Scientist: The target is inosine-5'-monophosphate dehydrogenase: MNIMFFLKPKSELAFIHDYHTFRQALEIMEYHRYTCVPILNKEGKYVGSITEGDLLWAVKKIKALNLKDAENISIMKIERRLDYQCVTAESKMEDLIERAMEQNFVPVIDDQEHFIGIITRRDIIGYCYNKLKECDK

The starting nanobody, numbered sequentially along the chain, is: EVQLVESGGGLVQPGGSLTLSCAASGFTFSRANMAWYRQAPGKKRELVAGILTVGTTYYMDSVKGRFTISRDNAKNSVYLQMNSLRAEDTAVYYCAAKDPYGETGTIYWGQGTLVTVSS

Here is the predicted structure of the unmutated complex.
């Protein structure tokens, strides 16, 4: 099954830009209540991902710094434990199973490396579940 | 209740053309990804073409350049223009819908329309 049928397009998602500050990233993630969001550059290419855990540890490290420093710290200076691995638009749902074990979503890029959307872990699990139900026929 | 109703199937000679239509109801069509699948006798159901909410299209290799998928959100309809038909295009064609924001794992299917390419 081609992954494009399951795509949540970029236009319907929250994400962070690499030019955002640490404070802006905190506000974006708090507002949307996301545990992980993609990071895009100015050209819309996928750069990586950042989690609430990454931000939490950054806040703890900033404890020795002025809170105004968070307004001046680039999000790209924050240590990230894991960047979610992306796939191309030509991928199959079956190719995403291993990524779904480690990632809440799989970023999707086009042939020019532009971020076009995500496939959620939930839809990957749902696809696998439906395949198991087909065995009862 | 969700319904997908295909139409436009029939008998056509090799090299001919046919337009399939799928009328949708019972869900928010404009936010659903739409696709055409086909199943030949004794074969697994396979993707033919798909179209996203944002208008992006994709095709299986064997139909590229011959088939064109389109959608009309005002009419809640998706179309498949099939040109240069070949005997191997003979199958039941199914309309399919996936709402990325709907129930997890749910794919809506039509009942299918038969396309026969034969001289």
């Amino acid at each position: 099954m081609n992954i494009m049928f399951f795509l949540k397009p970029k236009s319907e998602l929250a994400f962070i830009h690499d030019y955002h500050t640490f404070r802006q990233a905190l506000e974006i993630m708090e507002y949307h209540r996301y545990t992980c969001v993609p990071i895009l550059n100015k050209e819309g290419k996928y750069v990586g991902s950042i989690t609430e855990g990454d931000l939490l540890w950054a806040v703890k490290k900033i404890k020795a710094l002025n809170l105004k420093d968070a307004e001046n710290i680039s999000i790209m200076k924050i240590e990230r434990r894991l960047d979610y691995q992306c796939v191309t638009a030509e991928s199959k749902m079956e190719d995403l199973i291993e990524r779904a074990m480690e990632q809440n979503f799989v970023p999707v890029i086009d042939d020019q490396e532009h971020f076009i959307g995500i496939i959620t872990r939930r839809d990957i699990i749902g696809y696998c579940y439906n395949k198991l139900k087909e065995c009862d026929k | 209740e969700v319904q997908l109703v295909e139409s436009g199937g029939g008998l056509v000679q090799p090299g001919g053309s046919l337009t399939l239509s799928c009328a949708a109801s019972g869900f928010t069509f404009s936010r659903a990804n739409m696709a055409w699948y086909r199943q030949a006798p004794g074969k697994k159901r396979e993707l033919v073409a798909g179209i996203l909410t944002v208008g992006t299209t994709y095709y299986m290799d064997s139909v590229k350049g011959r088939f064109t998928i389109s959608r009309d959100n005002a009419k809640n309809s998706v179309y498949l223009q099939m040109n240069s038909l070949r005997a191997e295009d003979t199958a039941v064609y199914y309309c399919a819908a996936k709402d990325p924001y709907g129930e997890t794992g749910t794919i809506y299917w039509g009942q299918g329309t038969l396309v026969t390419v034969s001289s």

Colleague: Every structure and binding outcome here comes from computational prediction, not measurement.

Scientist: What happens with A97->V + K98->E in the binder's CDR3? A97 only grazes target F5, while K98 lies against target F5 and F6 and forms a salt bridge with D123.

Colleague: Predicted affinity decreases sharply, and no reliable binding pose emerges. Glutamate would put a negative charge beside target D123, a plausible cause, though valine may contribute too.

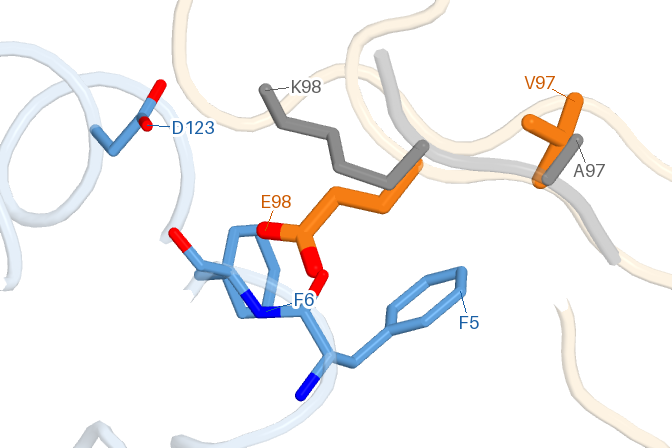
K98->E + A97->V overlaid on the earlier pose near target F5, F6 and D123, with old side chains gray, new ones orange and target residues blue. These views use one predicted model apiece and draw its polar contacts as dashes; the text counts only contacts that most of the models share.

Scientist: And L52->W + A96->W? In CDR2, L52 rests on target M4, and in CDR3, A96 touches target F5.

Colleague: The modelled interface deteriorates badly, leaving the binder's placement uncertain. Two tryptophans probably need more room than these sites offer, but neither can be blamed alone.

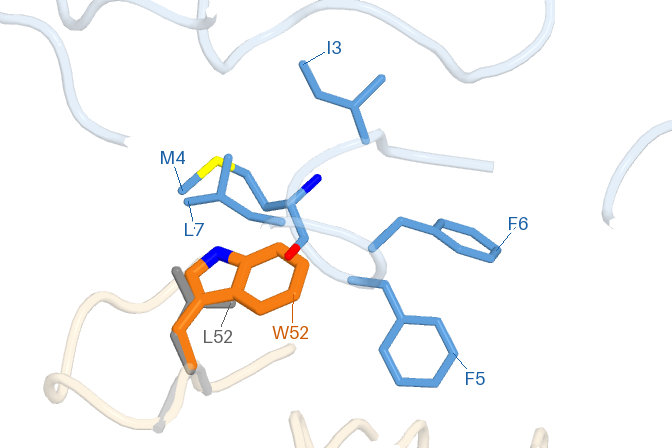
L52->W overlaid on the earlier pose, beside target residues I3 through L7.

Scientist: Binder Y101, in CDR3, touches target E12 and hydrogen bonds to it. What does Y101->F do?

Colleague: Predicted affinity is essentially unchanged, so the starting design remains the incumbent. Phenylalanine loses the hydrogen bond but lies against target K8 and E12. The hydroxyl seems dispensable, perhaps because water can satisfy the glutamate just as well.

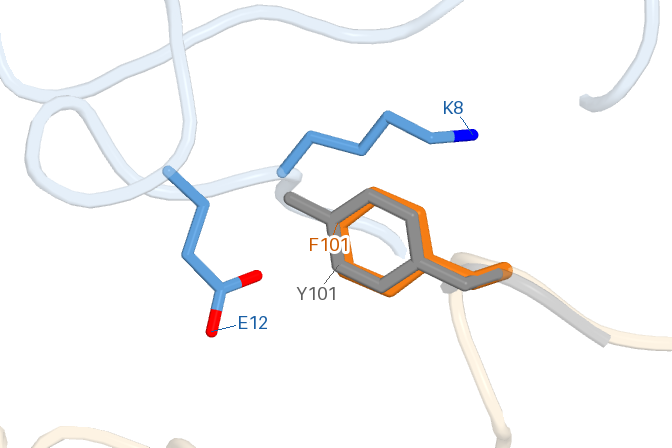
Y101->F beside target K8 and E12.

Scientist: What about A97->R + Y101->I, changing the alanine that grazes target F5 and the tyrosine bonded to target E12?

Colleague: This mutant is predicted to bind far more weakly, with no dependable pose. A long, charged arginine may not fit where alanine sits, although losing the aromatic ring at 101 could also matter.

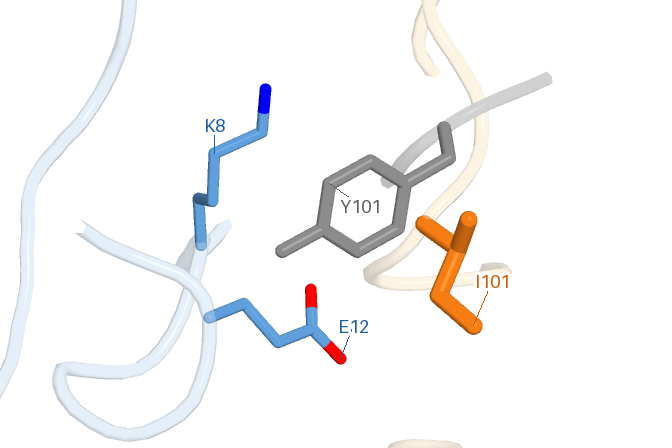
Y101->I beside target K8 and E12.

Scientist: And A97->Y alone, at that same marginal contact with target F5?

Colleague: It is predicted to weaken binding greatly, and the binder cannot be placed with confidence. Since alanine hardly meets the target, I suspect the large ring disturbs the base of CDR3.

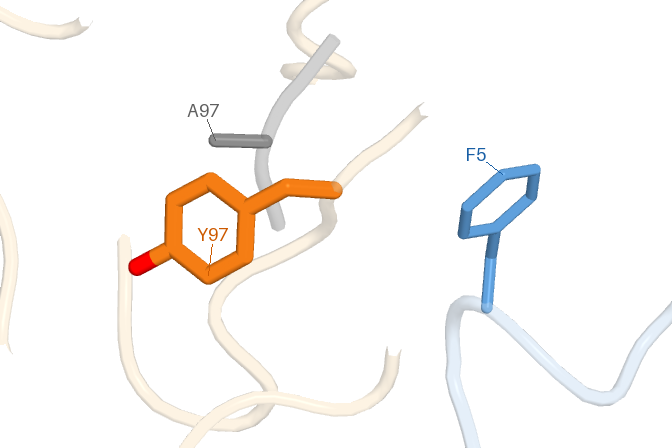
A97->Y near target F5.

Scientist: How does A97->D + T104->F fare? Besides the alanine near target F5, it replaces a CDR3 threonine that touches and hydrogen bonds to target R122.

Colleague: Predicted affinity decreases steeply, again without a trustworthy pose. The two effects cannot be separated, but every mutant replacing A97 so far fares badly, which suggests a need for a very small side chain there.

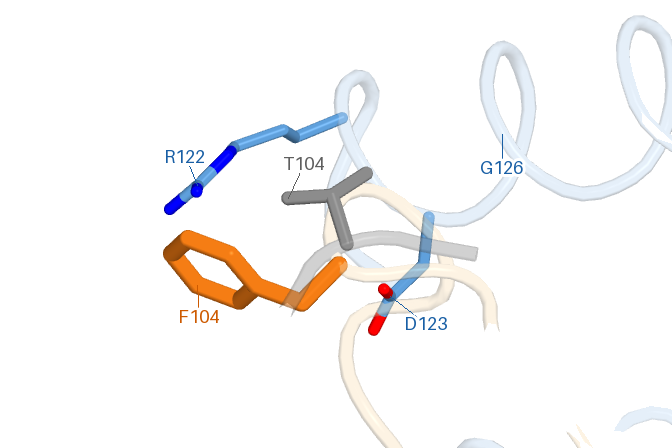
T104->F overlaid on the earlier pose, near target R122, D123 and G126.

Scientist: In CDR3, G105 hydrogen bonds through its backbone to target N130. What comes of G105->S?

Colleague: The modelled interface improves, and this mutant becomes the incumbent. Serine bonds to target D123 in place of N130. Binder P100 gains contact with target L7, and the backbone of binder E103 bonds to target R122, while T104 lets go of that arginine. A small hydroxyl suits a carboxylate partner, though the benefit may also come from the loop resettling.

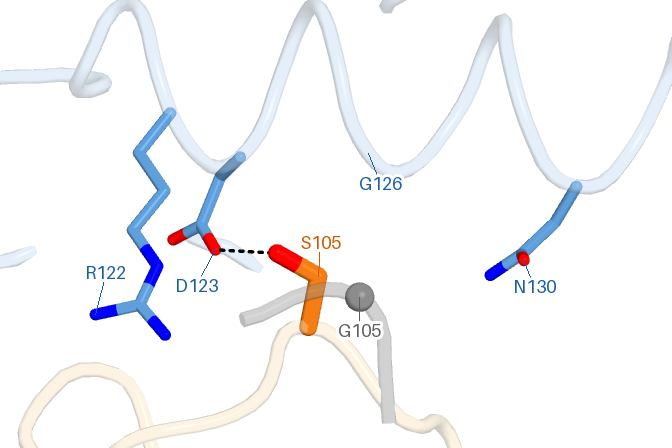
G105->S among target R122, D123, G126 and N130.

Scientist: What about N33->Y in CDR1? The asparagine touches target F5 and hydrogen bonds to the backbone of F5 and L7.

Colleague: Predicted affinity decreases drastically, and no convincing pose remains. Asparagine's compact amide can both donate and accept hydrogen bonds along an exposed backbone. Tyrosine probably cannot reproduce that geometry.

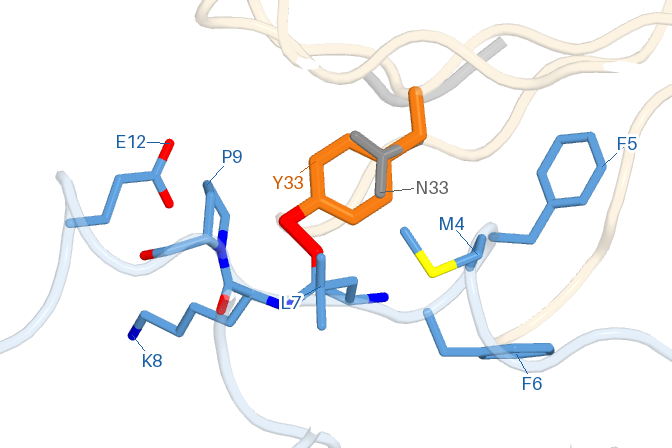
N33->Y beside target residues M4 through P9 and E12.

Scientist: And E103->G + I107->L, both in CDR3? The E103 backbone bonds to target R122, and I107 sits against target F5 and F6.

Colleague: The pair is predicted to weaken binding. Both new residues keep those contacts, but binder P100 loses target L7. Glycine might loosen the loop, or leucine might fit the rings less well; the contacts do not settle which.

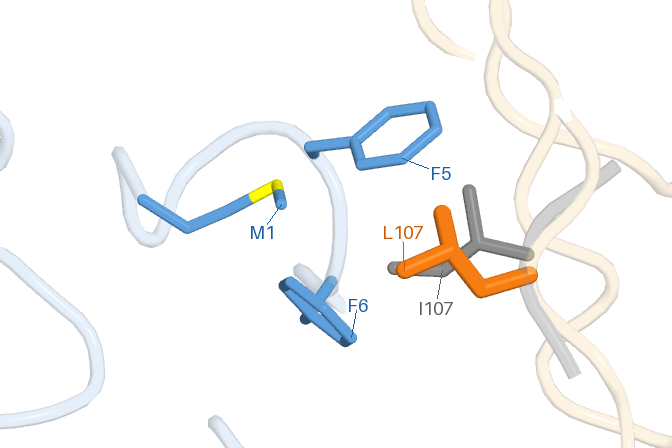
I107->L beside target M1, F5 and F6.

Scientist: A35 in CDR1 touches target F5, one of the rings that binder I107 also meets. What does A35->L + I107->F give?

Colleague: A large decrease in predicted affinity, with no well-defined pose. Both mutations add bulk around the same target phenylalanine, so crowding by either or both is a reasonable guess.

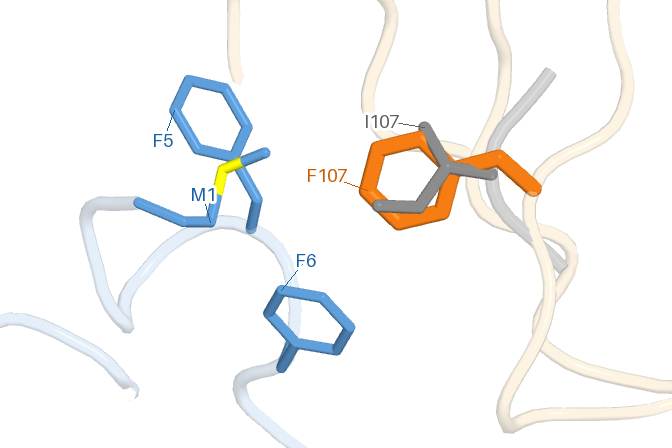
I107->F beside target M1, F5 and F6.

Scientist: How about K98->N, replacing the lysine that lies along target F5 and F6 and pairs with D123?

Colleague: The mutant is predicted to bind more weakly. Asparagine still touches both rings and adds a bond to the F5 backbone, but the salt bridge is gone. Binder S105 trades target D123 for a backbone bond to N130, and binder P100 loses target L7. The new bonds apparently do not make up for losing both links to D123.

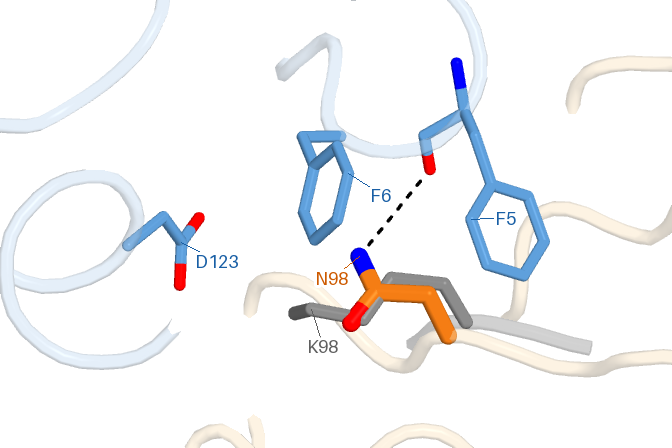
K98->N beside target F5, F6 and D123.

Scientist: What happens with V54->T + E103->S? V54 in CDR2 rests on target P9, and E103 has its backbone bond to target R122.

Colleague: Predicted affinity increases, so both mutations join G105->S in the incumbent. Threonine keeps the P9 contact, while serine only brushes R122. Binder T53 gains a hydrogen bond to target E12, although P100 loses target L7 and K8, and Y101 also loses K8. Threonine is shaped like valine but more polar, which may suit a site near target S11. This pair alone cannot assign the credit.

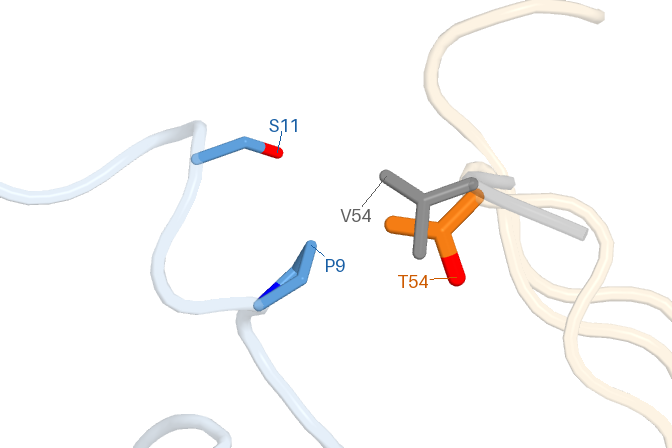
V54->T beside target P9 and S11.

Scientist: Binder K98 now touches target F5, F6 and D123, keeping its salt bridge. What does K98->F do?

Colleague: The modelled interface deteriorates severely, and the pose becomes unreliable. Phenylalanine might seem a natural partner for two aromatic rings, but it is broad and uncharged. As with the other replacements here, the likely lesson is that the site favors lysine's slender chain and positive tip.

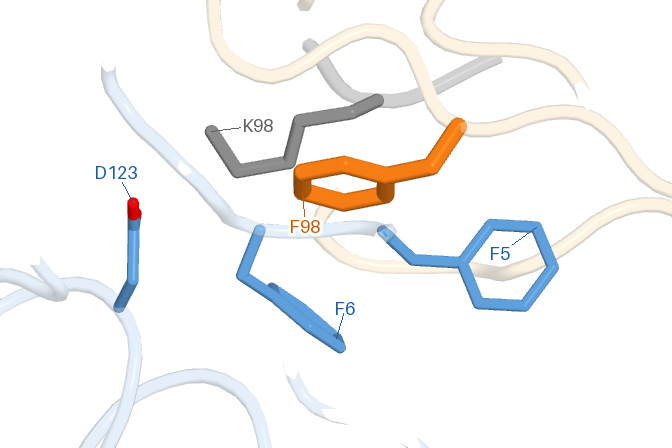
K98->F beside target F5, F6 and D123.

Scientist: And T53->H, at the CDR2 threonine that hydrogen bonds to target E12?

Colleague: That is predicted to weaken binding greatly. Histidine touches target P9 and E12 without the hydrogen bond, and binder Y101 regains contact with target K8 and E12. The lost bond or the bulkier ring may be responsible, but the contacts hardly explain so large a drop.

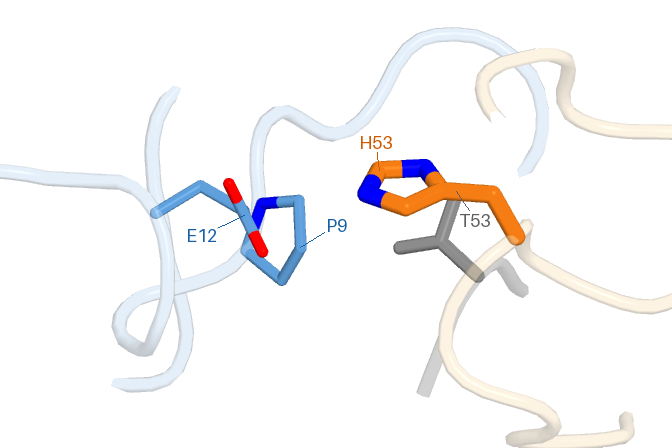
T53->H beside target P9 and E12.

Scientist: Binder T54 rests on target P9. What if T54->V restores the valine while S103 stays?

Colleague: Predicted affinity decreases, so the incumbent keeps threonine. Valine still touches P9, and binder Y101 even recovers contact with target K8 and E12, including the hydrogen bond to E12. This isolates a benefit from threonine at 54, perhaps through its polarity, although no direct bond from its hydroxyl to the target appears.

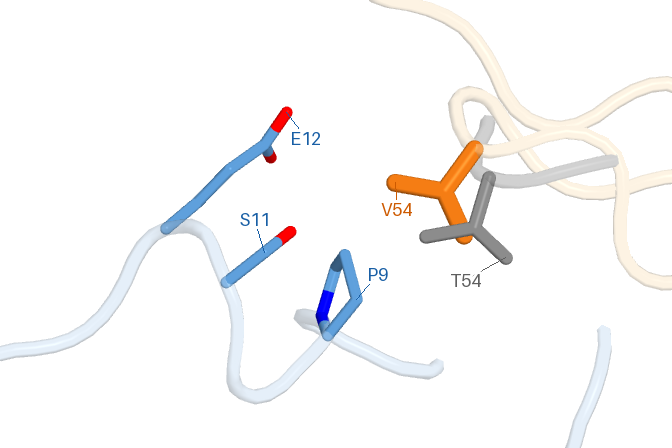
T54->V beside target P9, S11 and E12.

Scientist: What about P100->V + Y101->L? In the incumbent, neither CDR3 residue keeps a consistent contact with the target.

Colleague: This mutant is predicted to bind more tightly and becomes the incumbent. Valine lies against target F6 and L7, and leucine against target K8 and E12. Binder N33 adds a bond to the backbone of target M4, while T53 loses its bond to target E12. Removing proline's constraint may let both aliphatic side chains settle onto the surface, but their contributions are not separated.

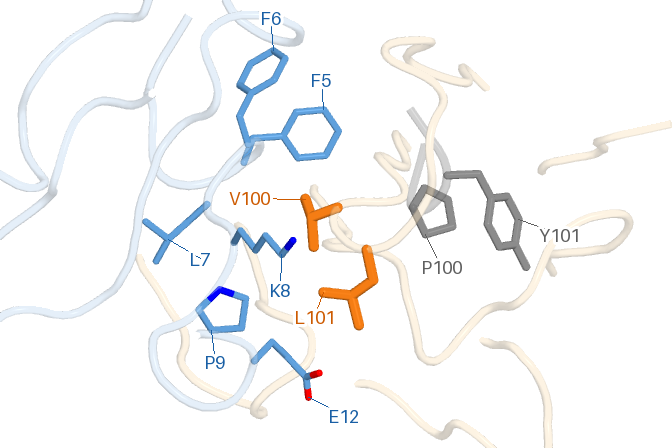
P100->V + Y101->L beside target residues F5 through P9 and E12.

Scientist: Binder S103 now bonds through its backbone to target R122. How does S103->D fare?

Colleague: Predicted affinity stays about level, and the incumbent keeps serine. Aspartate retains the backbone bond and adds a salt bridge with R122. The attraction may be offset by the cost of pulling water away from both charges.

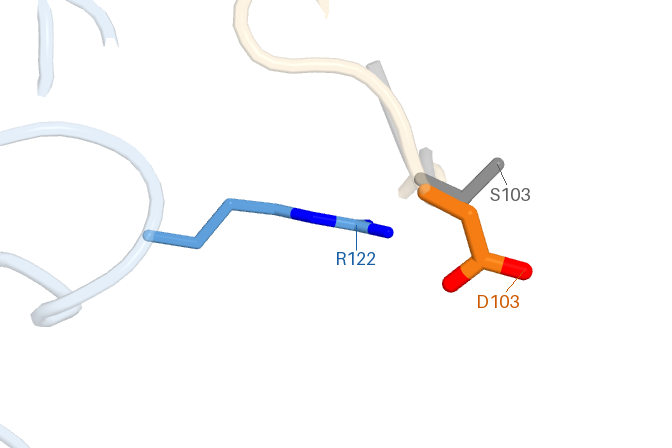
S103->D beside target R122.

Scientist: And Y58->F + V100->F? In CDR2, Y58 touches target M4 and hydrogen bonds to the F5 backbone, while V100 sits against target F6 and L7.

Colleague: The modelled interface deteriorates. F58 touches target M1, M4 and F5 but lacks the hydrogen bond, and F100 meets target K8 instead of F6 and L7. Binder L101 loses target K8 and E12, and N33 loses its bond to target M4. New contacts from binder Y37 to target F5 and from binder S105 to the target R122 backbone apparently do not compensate. Either the missing hydroxyl or a ring displacing the loop could be the cause.

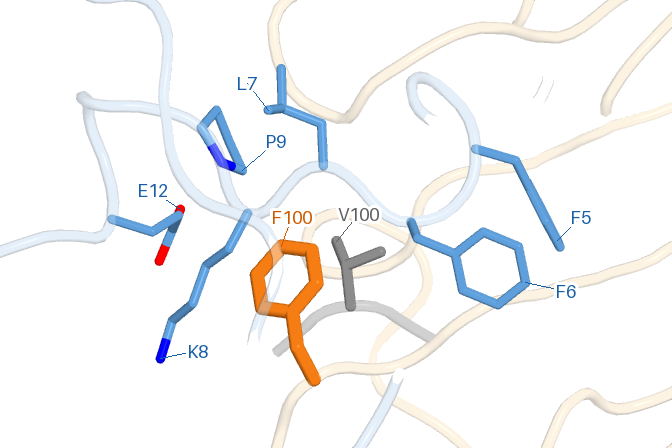
V100->F beside target residues F5 through P9 and E12.

Scientist: Which design is best overall?

Colleague: The incumbent with V54->T + P100->V + Y101->L + E103->S + G105->S. It has a confidently modelled interface and is predicted to bind far more tightly than the starting design. Its sequence is: EVQLVESGGGLVQPGGSLTLSCAASGFTFSRANMAWYRQAPGKKRELVAGILTTGTTYYMDSVKGRFTISRDNAKNSVYLQMNSLRAEDTAVYYCAAKDVLGSTSTIYWGQGTLVTVSS

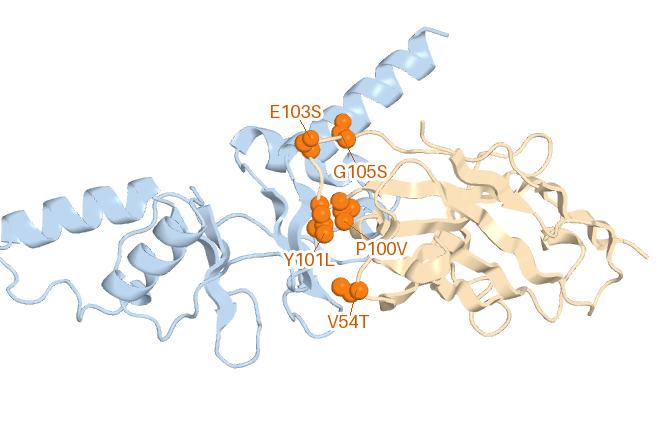
The whole final complex, with the target pale blue, the binder pale orange and side chains that differ from the start as orange spheres.

Scientist: So what does this target want from a binder?

Colleague: The predictions favor a close fit around its hydrophobic N-terminal stretch. Binder A35, A96, K98 and I107 surround target F5, L52 and Y58 cover target M4, and framework Y37 and W109 meet target M1. Polar groups complete the fit: the N33 amide and Y58 hydroxyl bond to the target backbone, and lysine at 98 pairs with target D123.

Around that core, they favor threonine at binder positions 53 and 54, medium aliphatic side chains as a pair at 100 and 101, and serine at 105, although its bond to target D123 does not persist in the final model. Target R122 is held by the binder backbone at 102 and 103, and a negative charge at 103 brings no clear gain.

The predictions argue against added bulk around target M4 and F5, rings at binder 33 and 53, anything larger than alanine at 97, and giving up the positive charge at 98.